The target is a thermonuclease family protein from Rhodobacterales.

Target sequence: MAARPSEAFFLRPRDYRVIDGDTFKVLAPPAARGERREEAFRIRLYSVNTPEKPKRRGSDETLRKAGIDPHANSPGRQASLLVKAICSGRALFVEPVQGDGGRIVDRYGRLLANVSISGAPGLNFNTERAYALGPYLVRRGYAHPMRGKELPPDVPYAIWQLNRSQKDSYEFTP

Starting minibinder: MPVTPEVREELRTIKSELEEKRKKAPDNGSEGSIKHLRFISRQIDTIEEYINAEGSLSDDDVALVQMIAAFIPYM

Modelled complex:
Amino acid sequence: MAARPSEAFFLRPRDYRVIDGDTFKVLAPPAARGERREEAFRIRLYSVNTPEKPKRRGSDETLRKAGIDPHANSPGRQASLLVKAICSGRALFVEPVQGDGGRIVDRYGRLLANVSISGAPGLNFNTERAYALGPYLVRRGYAHPMRGKELPPDVPYAIWQLNRSQKDSYEFTP
Amino acid sequence: MPVTPEVREELRTIKSELEEKRKKAPDNGSEGSIKHLRFISRQIDTIEEYINAEGSLSDDDVALVQMIAAFIPYM
């Protein structure tokens, strides 16, 4: 019943779970004393792909004979573990993005979004600088840009949104 | 985190910075500008709720405030 959010929002650590390197599950927000029922939904990082988990193949035996756990070296599993580790205890910033055809939901019912993560916590409310997760994963080799999709900048949503609200912001000159 | 007078003052500083960002944000009538101003206003409301809270902020609330504060330079 609840529509997918079309405007940006924050998620507290308890409000989400990392599913894999490019997918999150938004848990039902804690009800204000159990009176709200919310439908959980998934977020898919816009414009990036983490590698697929390895298929079960005969080559798995070859890796085991070389002393390598086939899943221990899986790039998809490594991306998932990285994202779980860096998101732990941290809030997310989620900006829904329109994909092809103007929809913010893909054919699997997932919300398409850019996601930023806070930096490491410091004293009280201070943190290191927040950053966009998709570009970070690409820079570190854990994700590939999707063909035909614009990669968001490292600068979080507000600066990106401000630039887009100016008439010529889509045509940035470097 | 107990909401001591010192913590409350930090929250008030965060609120003041958000208010300054809202005042300086371009207001050109575009959908993006409208959403951006509304987004900032929601964060101001959230911080005000924490300023007025009694007792303690949970770890999850602290993480949220930290994220809001981290985003101020980008608002």
């Amino acid at each position: 019943m609840a529509a997918r959010p079309s405007e940006a929002f924050f998620l507290r650590p308890r409000d989400y779970r990392v599913i894999d390197g490019d997918t999150f599950k938004v848990l039902a927000p804690p009800a204000a004393r159990g009176e709200r029922r919310e439908e959980a939904f998934r977020i898919r990082l816009y414009s990036v792909n983490t590698p697929e988990k390895p298929k079960r193949r005969g080559s798995d035996e070859t890796l085991r004979k070389a002393g390598i756990d086939p899943h221990a070296n899986s790039p998809g599993r490594q991306a998932s573990l990285l994202v779980k580790a860096i998101c732990s205890g941290r809030a997310l910033f989620v900006e829904p993005v329109q994909g092809d055809g103007g929809r913010i939901v893909d054919r699997y019912g997932r919300l398409l979004a850019n996601v930023s993560i806070s930096g490491a916590p410091g004293l009280n409310f201070n943190t290191e600088r927040a950053y966009a997760l998709g570009p970070y994963l690409v820079r570190r080799g854990y994700a590939h840009p999707m063909r035909g999709k614009e990669l968001p900048p490292d600068v979080p949503y507000a600066i990106w949104q401000l630039n887009r609200s100016q008439k010529d912001s889509y045509e940035f000159t470097p | 985190m107990p909401v001591t007078p010192e913590v409350r003052e930090e929250l008030r500083t965060i609120k003041s910075e958000l208010e300054e960002k809202r005042k300086k944000a371009p207001d050109n009538g575009s959908e993006g500008s409208i959403k951006h101003l509304r987004f900032i206003s929601r964060q101001i409301d959230t911080i005000e709720e924490y300023i007025n809270a009694e007792g303690s902020l949970s770890d999850d609330d602290v993480a949220l405030v930290q994220m809001i504060a981290a985003f101020i330079p980008y608002m």

Every structure and every effect on binding described here is predicted by computation, not measured.

We begin with M67A, in the binder's third helix. If it goes ahead, the starting design is predicted to be roughly matched as a binder. The methionine reaches across the target's F10, A91, L92, F93, I117 and S118, whereas alanine touches only F10. Small contacts come and go elsewhere, perhaps offsetting the loss, so a well-connected side chain need not be indispensable. We keep the methionine.

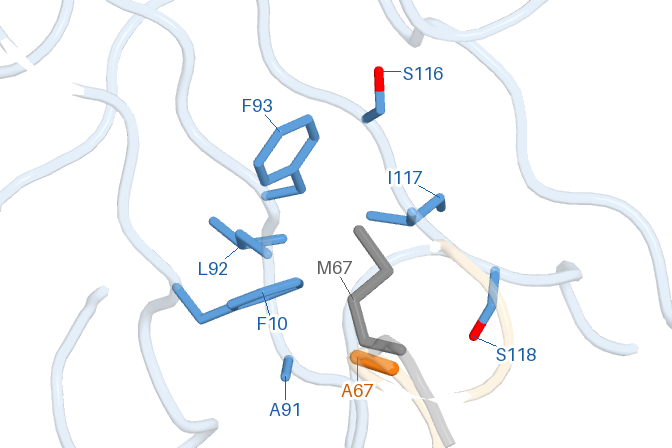
M67A beside the target's F10, A91, L92 and F93, with the old side chain gray, the new one orange and target residues blue. In every panel, a dashed line is a polar contact in that particular model; some don't hold up in repeat predictions, and the text doesn't count them.

The E10A, L57E, Q66E form of the binder is predicted to grip the target far less tightly. Originally, all three residues lie against the target's F125, and E10 and Q66 also hydrogen-bond to its N124. The mutant cannot be placed with confidence. Putting negative charges beside an aromatic ring while deleting a hydrogen bond plausibly spoils this site, though we cannot single out one mutation.

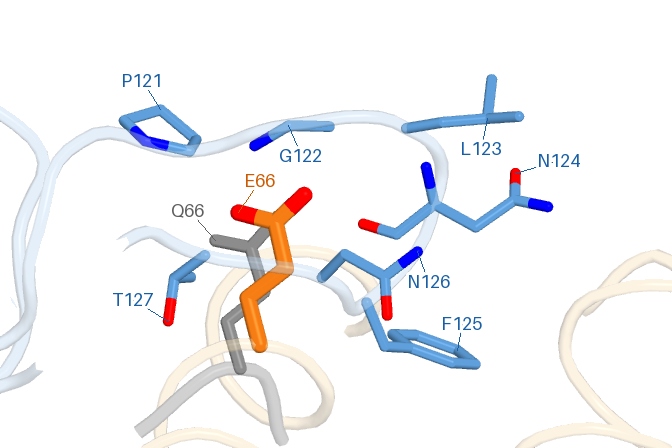
Q66E near the target's N124, F125 and T127, with the mutant laid onto the earlier pose.

The R38Y mutant, changed in the second helix, should bind far less tightly than the starting design. The arginine forms a salt bridge with the target's E7, while tyrosine finds no lasting partner. A neutral ring cannot supply the positive charge, which suggests that this pairing matters a good deal.

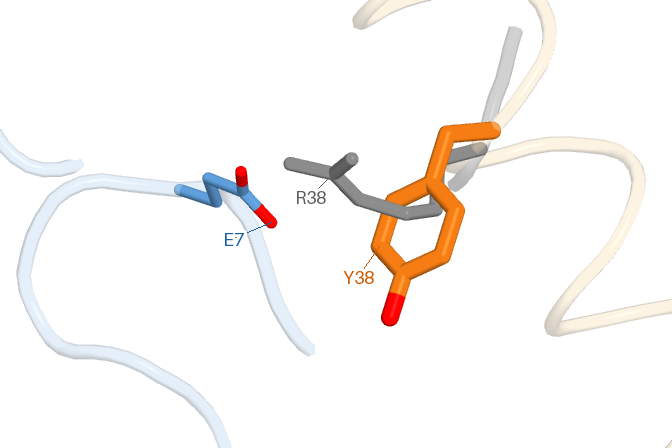
R38Y and the target's E7.

As a result of F71I, in the third helix, predicted affinity increases. The phenylalanine touches the target's F10, F93, S116, A130 and P156, and isoleucine keeps only F10, F93 and P156. The contacts alone don't explain the gain, but a smaller, branched hydrophobic group may sit more comfortably against the target's rings. This becomes the best design so far, and we carry I71 forward.

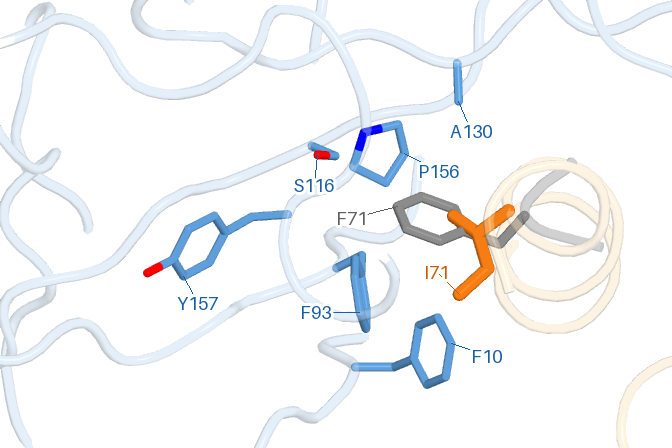
F71I among the target's F10, F93, S116, A130 and P156.

Now we combine E10Y, G32I and D60W. Their predicted effect on binding is strongly detrimental. The binder takes a different pose, where Y10 has lost the glutamate's hold on the target's N124 and F125, and I32, replacing a glycine with no steady partner, meets the target's F10, F93 and T127. D60 had a salt bridge and a backbone hydrogen bond with the target's R14, but W60 lies by its R103, D106 and R107. The new contacts apparently cannot replace the old ones.

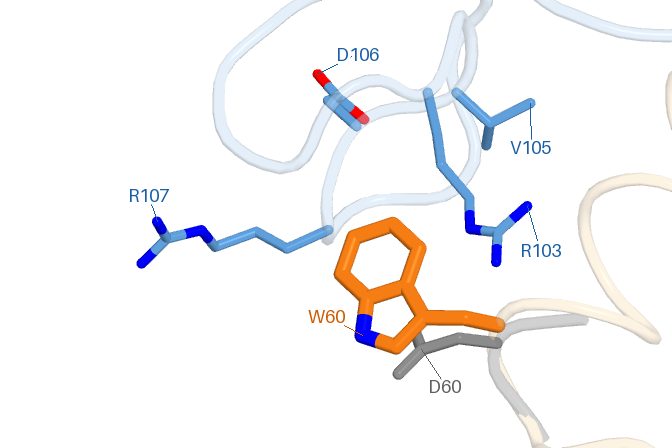
D60W by the target's R103, D106 and R107, with the old binder laid onto the new pose.

If we make H36N, in the second helix, the best design so far is expected to be about equalled. The histidine has no steady contact in that design, while asparagine rests against the target's Y157 and hydrogen-bonds to it. The bond may merely replace one with water, bringing little net gain. We stay with F71I alone.

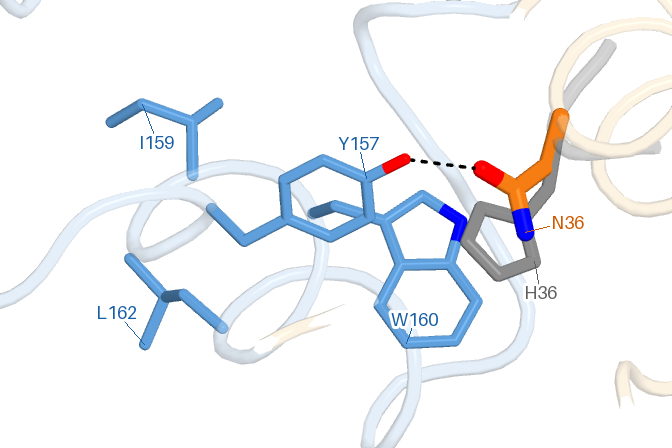
H36N near the target's Y157 and W160.

The G32Y, V65Y, I72V form is predicted to hold the target less tightly. In a changed pose, Y32 meets the target's F10, F93, F125 and T127, where glycine had no regular partner. Y65 loses the valine's contact with the target's F125, and position 72 stays off the interface. Either tyrosine might be too bulky for the original arrangement.

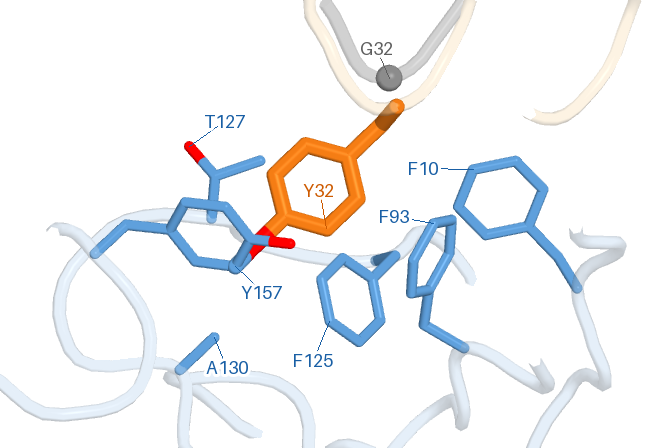
G32Y among the target's F10, F93, F125 and T127, with the old binder laid onto the new pose.

The D60L mutant should bind far less tightly than the best design so far. Here the third-helix aspartate is changed on its own. It lies along the target's R12, P13 and R14, and leucine, although similar in size, can make neither its salt bridge nor its side-chain hydrogen bond to R14. The binder settles differently, with L60 by the target's I86, Y131 and Y136. The aspartate therefore looks like an anchor for the original pose.

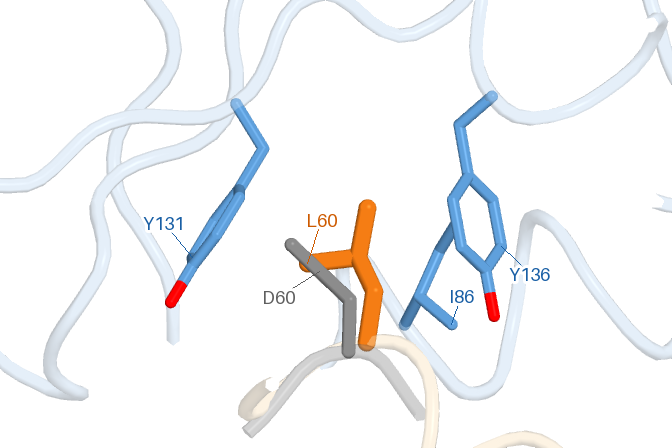
D60L by the target's I86, Y131 and Y136, with the old binder laid onto the new pose.

With E10R, D60S and Y74H together, computed affinity falls sharply. R10 loses the glutamate's contacts with the target's N124 and F125. S60 stays beside the target's R12 and R14, but without the salt bridge or hydrogen bond, while H74 touches the target's V155 and P156 just as tyrosine does. The binder's L57 and Q66 also let go of F125. Suspicion falls on positions 10 and 60, though their effects are not separated.

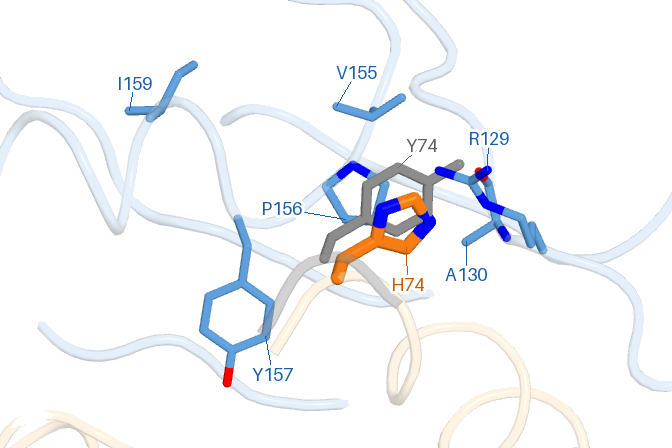
Y74H near the target's V155 and P156.

Next come P26L, F39Q and L64Y, whose modelled effect on binding is very unfavorable. P26 is a loop residue with no steady target contact, but F39 lies against the target's A8, F10 and F93, and L64 against its F10 and R12. No reliable placement emerges for the mutant. A polar glutamine and a larger tyrosine could each disturb the hydrophobic packing around F10.

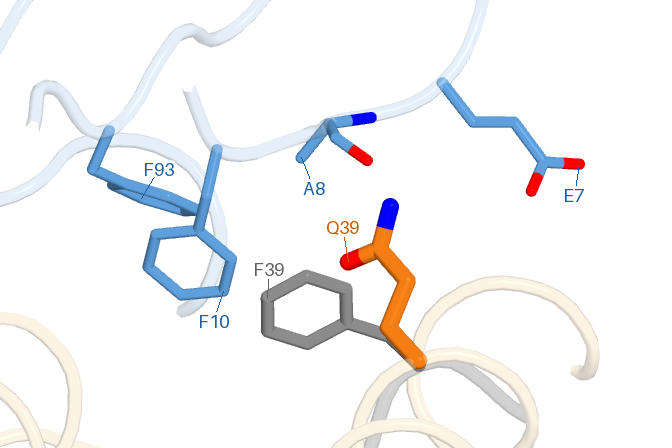
F39Q near the target's A8, F10 and F93, with the mutant laid onto the earlier pose.

If we introduce D60Y, D61W and M75L, the best design so far is predicted to remain much the better binder. D60 and D61 form salt bridges with the target's R14 and R12 respectively, while the terminal M75 has no steady partner. We cannot say where the mutant would sit. Exchanging both negative charges for large rings probably removes the match to those arginines, consistent with D60L.

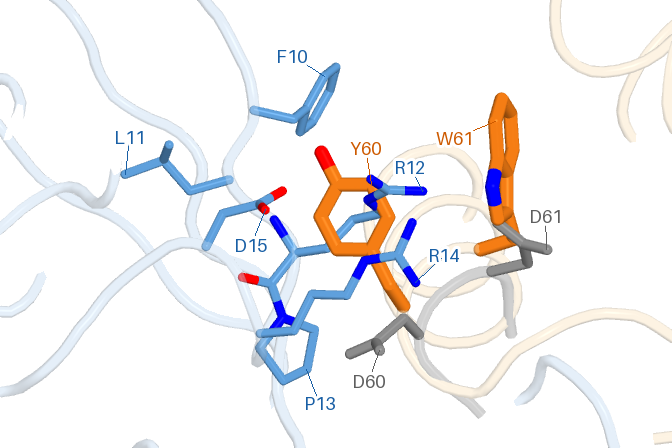
D60Y and D61W near the target's R12, P13 and R14, with the mutant laid onto the earlier pose.

The A70I form, altered in the third helix, is expected to grip the target less tightly. Alanine touches only the target's S118, and isoleucine adds T127, E128, R129 and A130. The binder's S58 also gains a hydrogen bond to the target's R14. Yet its M1, L57 and Q66 lose contacts with the target's N124, F125 and T127 respectively. The extra bulk may be levering the binder away from that loop.

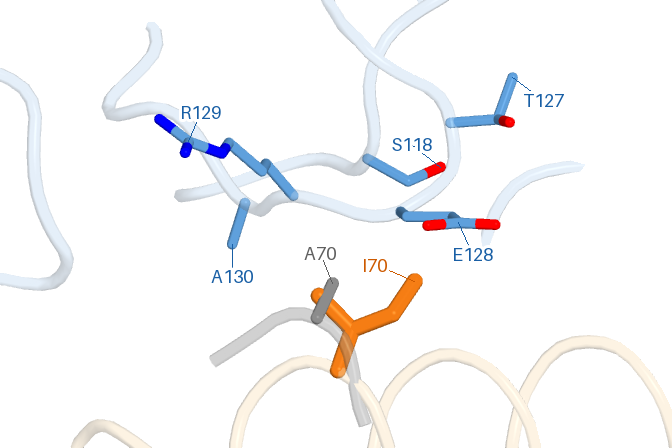
A70I beside the target's S118, T127, R129 and A130.

The I68W mutant should bind much more weakly than the best design so far. This third-helix isoleucine rests on the target's F10, whereas tryptophan ends up by the target's P29, with the binder in another pose. Both are hydrophobic, so the likely problem is fitting so large a ring into the space beside F10.

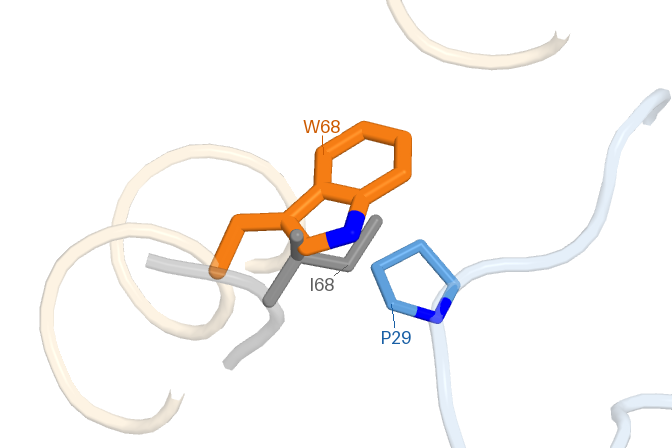
I68W by the target's P29, with the old binder laid onto the new pose.

As a result of E10D, H36N and L64Y, predicted affinity drops steeply. The pose shifts, and the shorter D10 loses the glutamate's contacts with the target's N124 and F125. Y64 leaves the target's F10 and R12 for its P29 and A40, and the previously unengaged position 36 meets the target's R103, I104 and V105. Since H36N alone is neutral, the other mutations are the likelier causes.

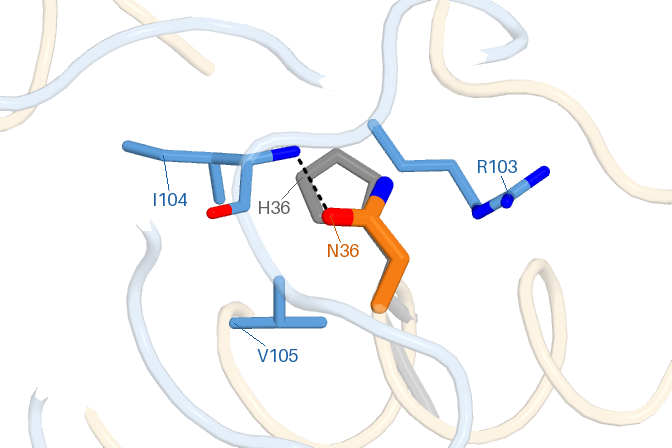
H36N by the target's R103, I104 and V105, with the old binder laid onto the new pose.

For Y74S, near the end of the third helix, the predicted effect on binding is about neutral. Tyrosine touches the target's V155 and P156, and serine retains only P156. The ring seems to contribute little at this edge of the interface, but removing it offers no clear advantage, so the tyrosine stays.

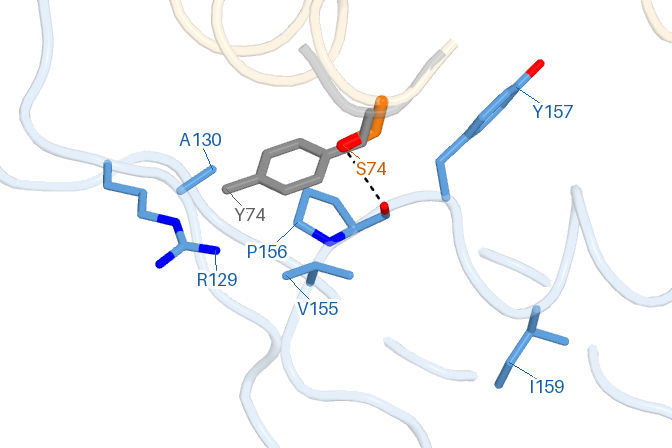
Y74S near the target's V155 and P156.

If A63I goes ahead, the best design so far is expected to remain the better binder. This third-helix alanine sits against the target's P13 and R90. Isoleucine keeps both and adds the target's A91, but the binder's M67 loses touch with the target's L92. As at position 70, a larger group may crowd a place where the surfaces already meet closely.

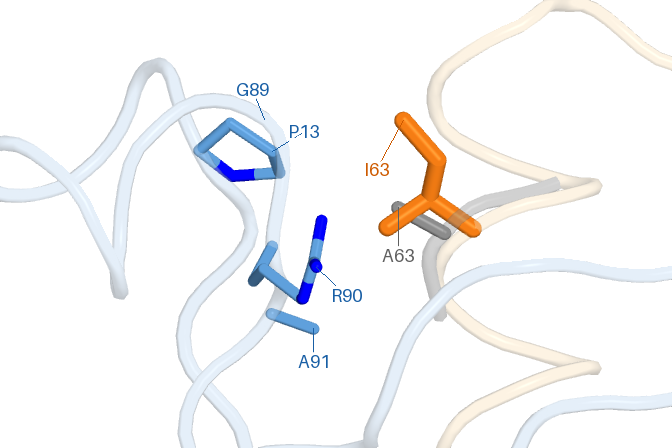
A63I among the target's P13, R90 and A91.

The F39Q, L64K, V65F form is predicted to grip the target far more loosely. The original residues all touch aromatic rings on the target: F39 and L64 meet F10, and V65 meets F125. The mutant's position is too uncertain to give us new contacts. Polarity and charge beside F10 are plausible liabilities, as is extra bulk beside F125, but their shares are unknown.

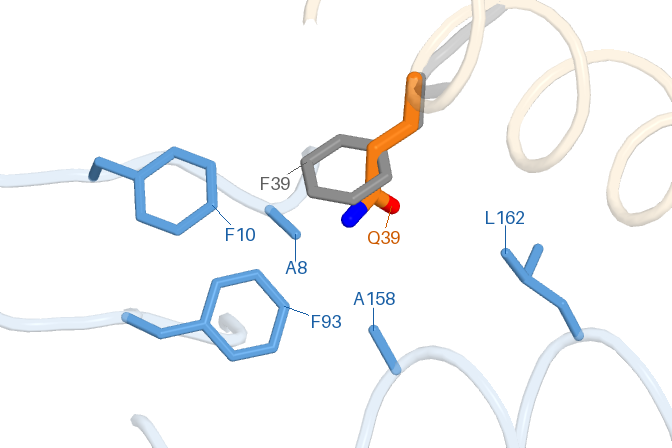
F39Q near the target's A8, F10 and F93, with the mutant laid onto the earlier pose.

The N28D, H36N, F39L mutant should bind more tightly than the best design so far. Loop position 28, previously without a partner, forms a salt bridge with the target's K167. N36 hydrogen-bonds to the target's Y157 and touches its W160. L39 preserves the phenylalanine's contacts with the target's A8, F10 and F93 and adds Y157. The binder's P26 and Y74 also reach the target's W160 and Q161, while I71 and Y74 give up its P156 and V155 respectively. The interface thus appears to extend along a target helix with its hydrophobic center intact. H36N alone is neutral and the others are not tested singly, so we credit the combination and keep all three.

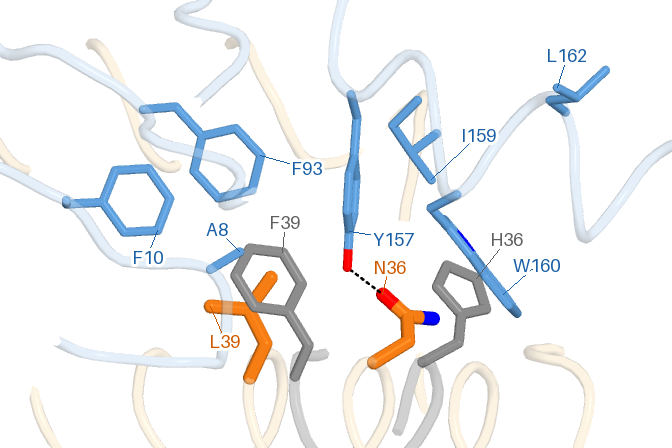
F39L and H36N near the target's A8, F10, F93, Y157 and W160.

That gives us the best design overall, carrying N28D, H36N, F39L and F71I. It is predicted to bind far better than the starting design, and its interface is modelled with confidence.

Final sequence: MPVTPEVREELRTIKSELEEKRKKAPDDGSEGSIKNLRLISRQIDTIEEYINAEGSLSDDDVALVQMIAAIIPYM

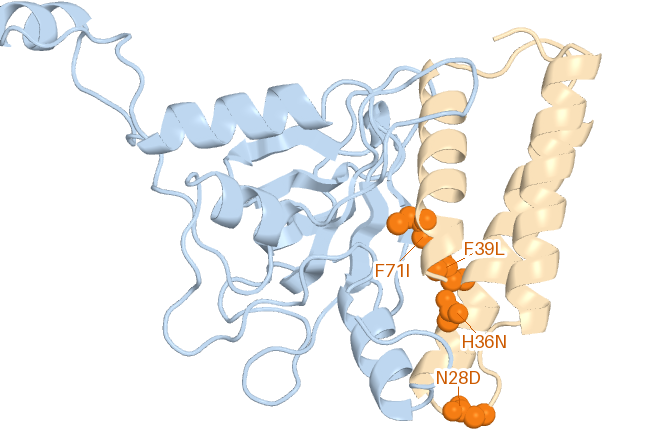
The final complex, with the target pale blue, the binder pale orange and side chains that differ from the start as orange spheres.

So what does this target want from a binder? The predictions favor moderately sized hydrophobic side chains around its F10 and F93, supplied by the binder's L39, L64, I68 and I71. The binder's M67 lies here too, although alanine is tolerated in the starting design. They also favor preserving the grip on the target's N124 and F125, where the binder offers hydrogen bonds from E10 and Q66 and nonpolar surface from residues such as L57 and V65. That evidence comes only from combined mutations.

Around this center, the predictions favor complementary charges: the binder's R38 and R42 facing the target's E7, and its D60 and D61 facing the target's R14 and R12. Single mutations support R38 and D60 directly. The binder's D28 and N36, together with L39, extend the contact toward the target's Y157, W160 and K167, while binder position 74 is forgiving.

What the predictions discourage is removing those anchoring charges, enlarging the binder's A63 or A70, putting tryptophan at position 68 and, less certainly, placing polar groups at 39 or 64 or bulk at 32. On this surface, a side chain that fits is predicted to serve better than one that simply touches more.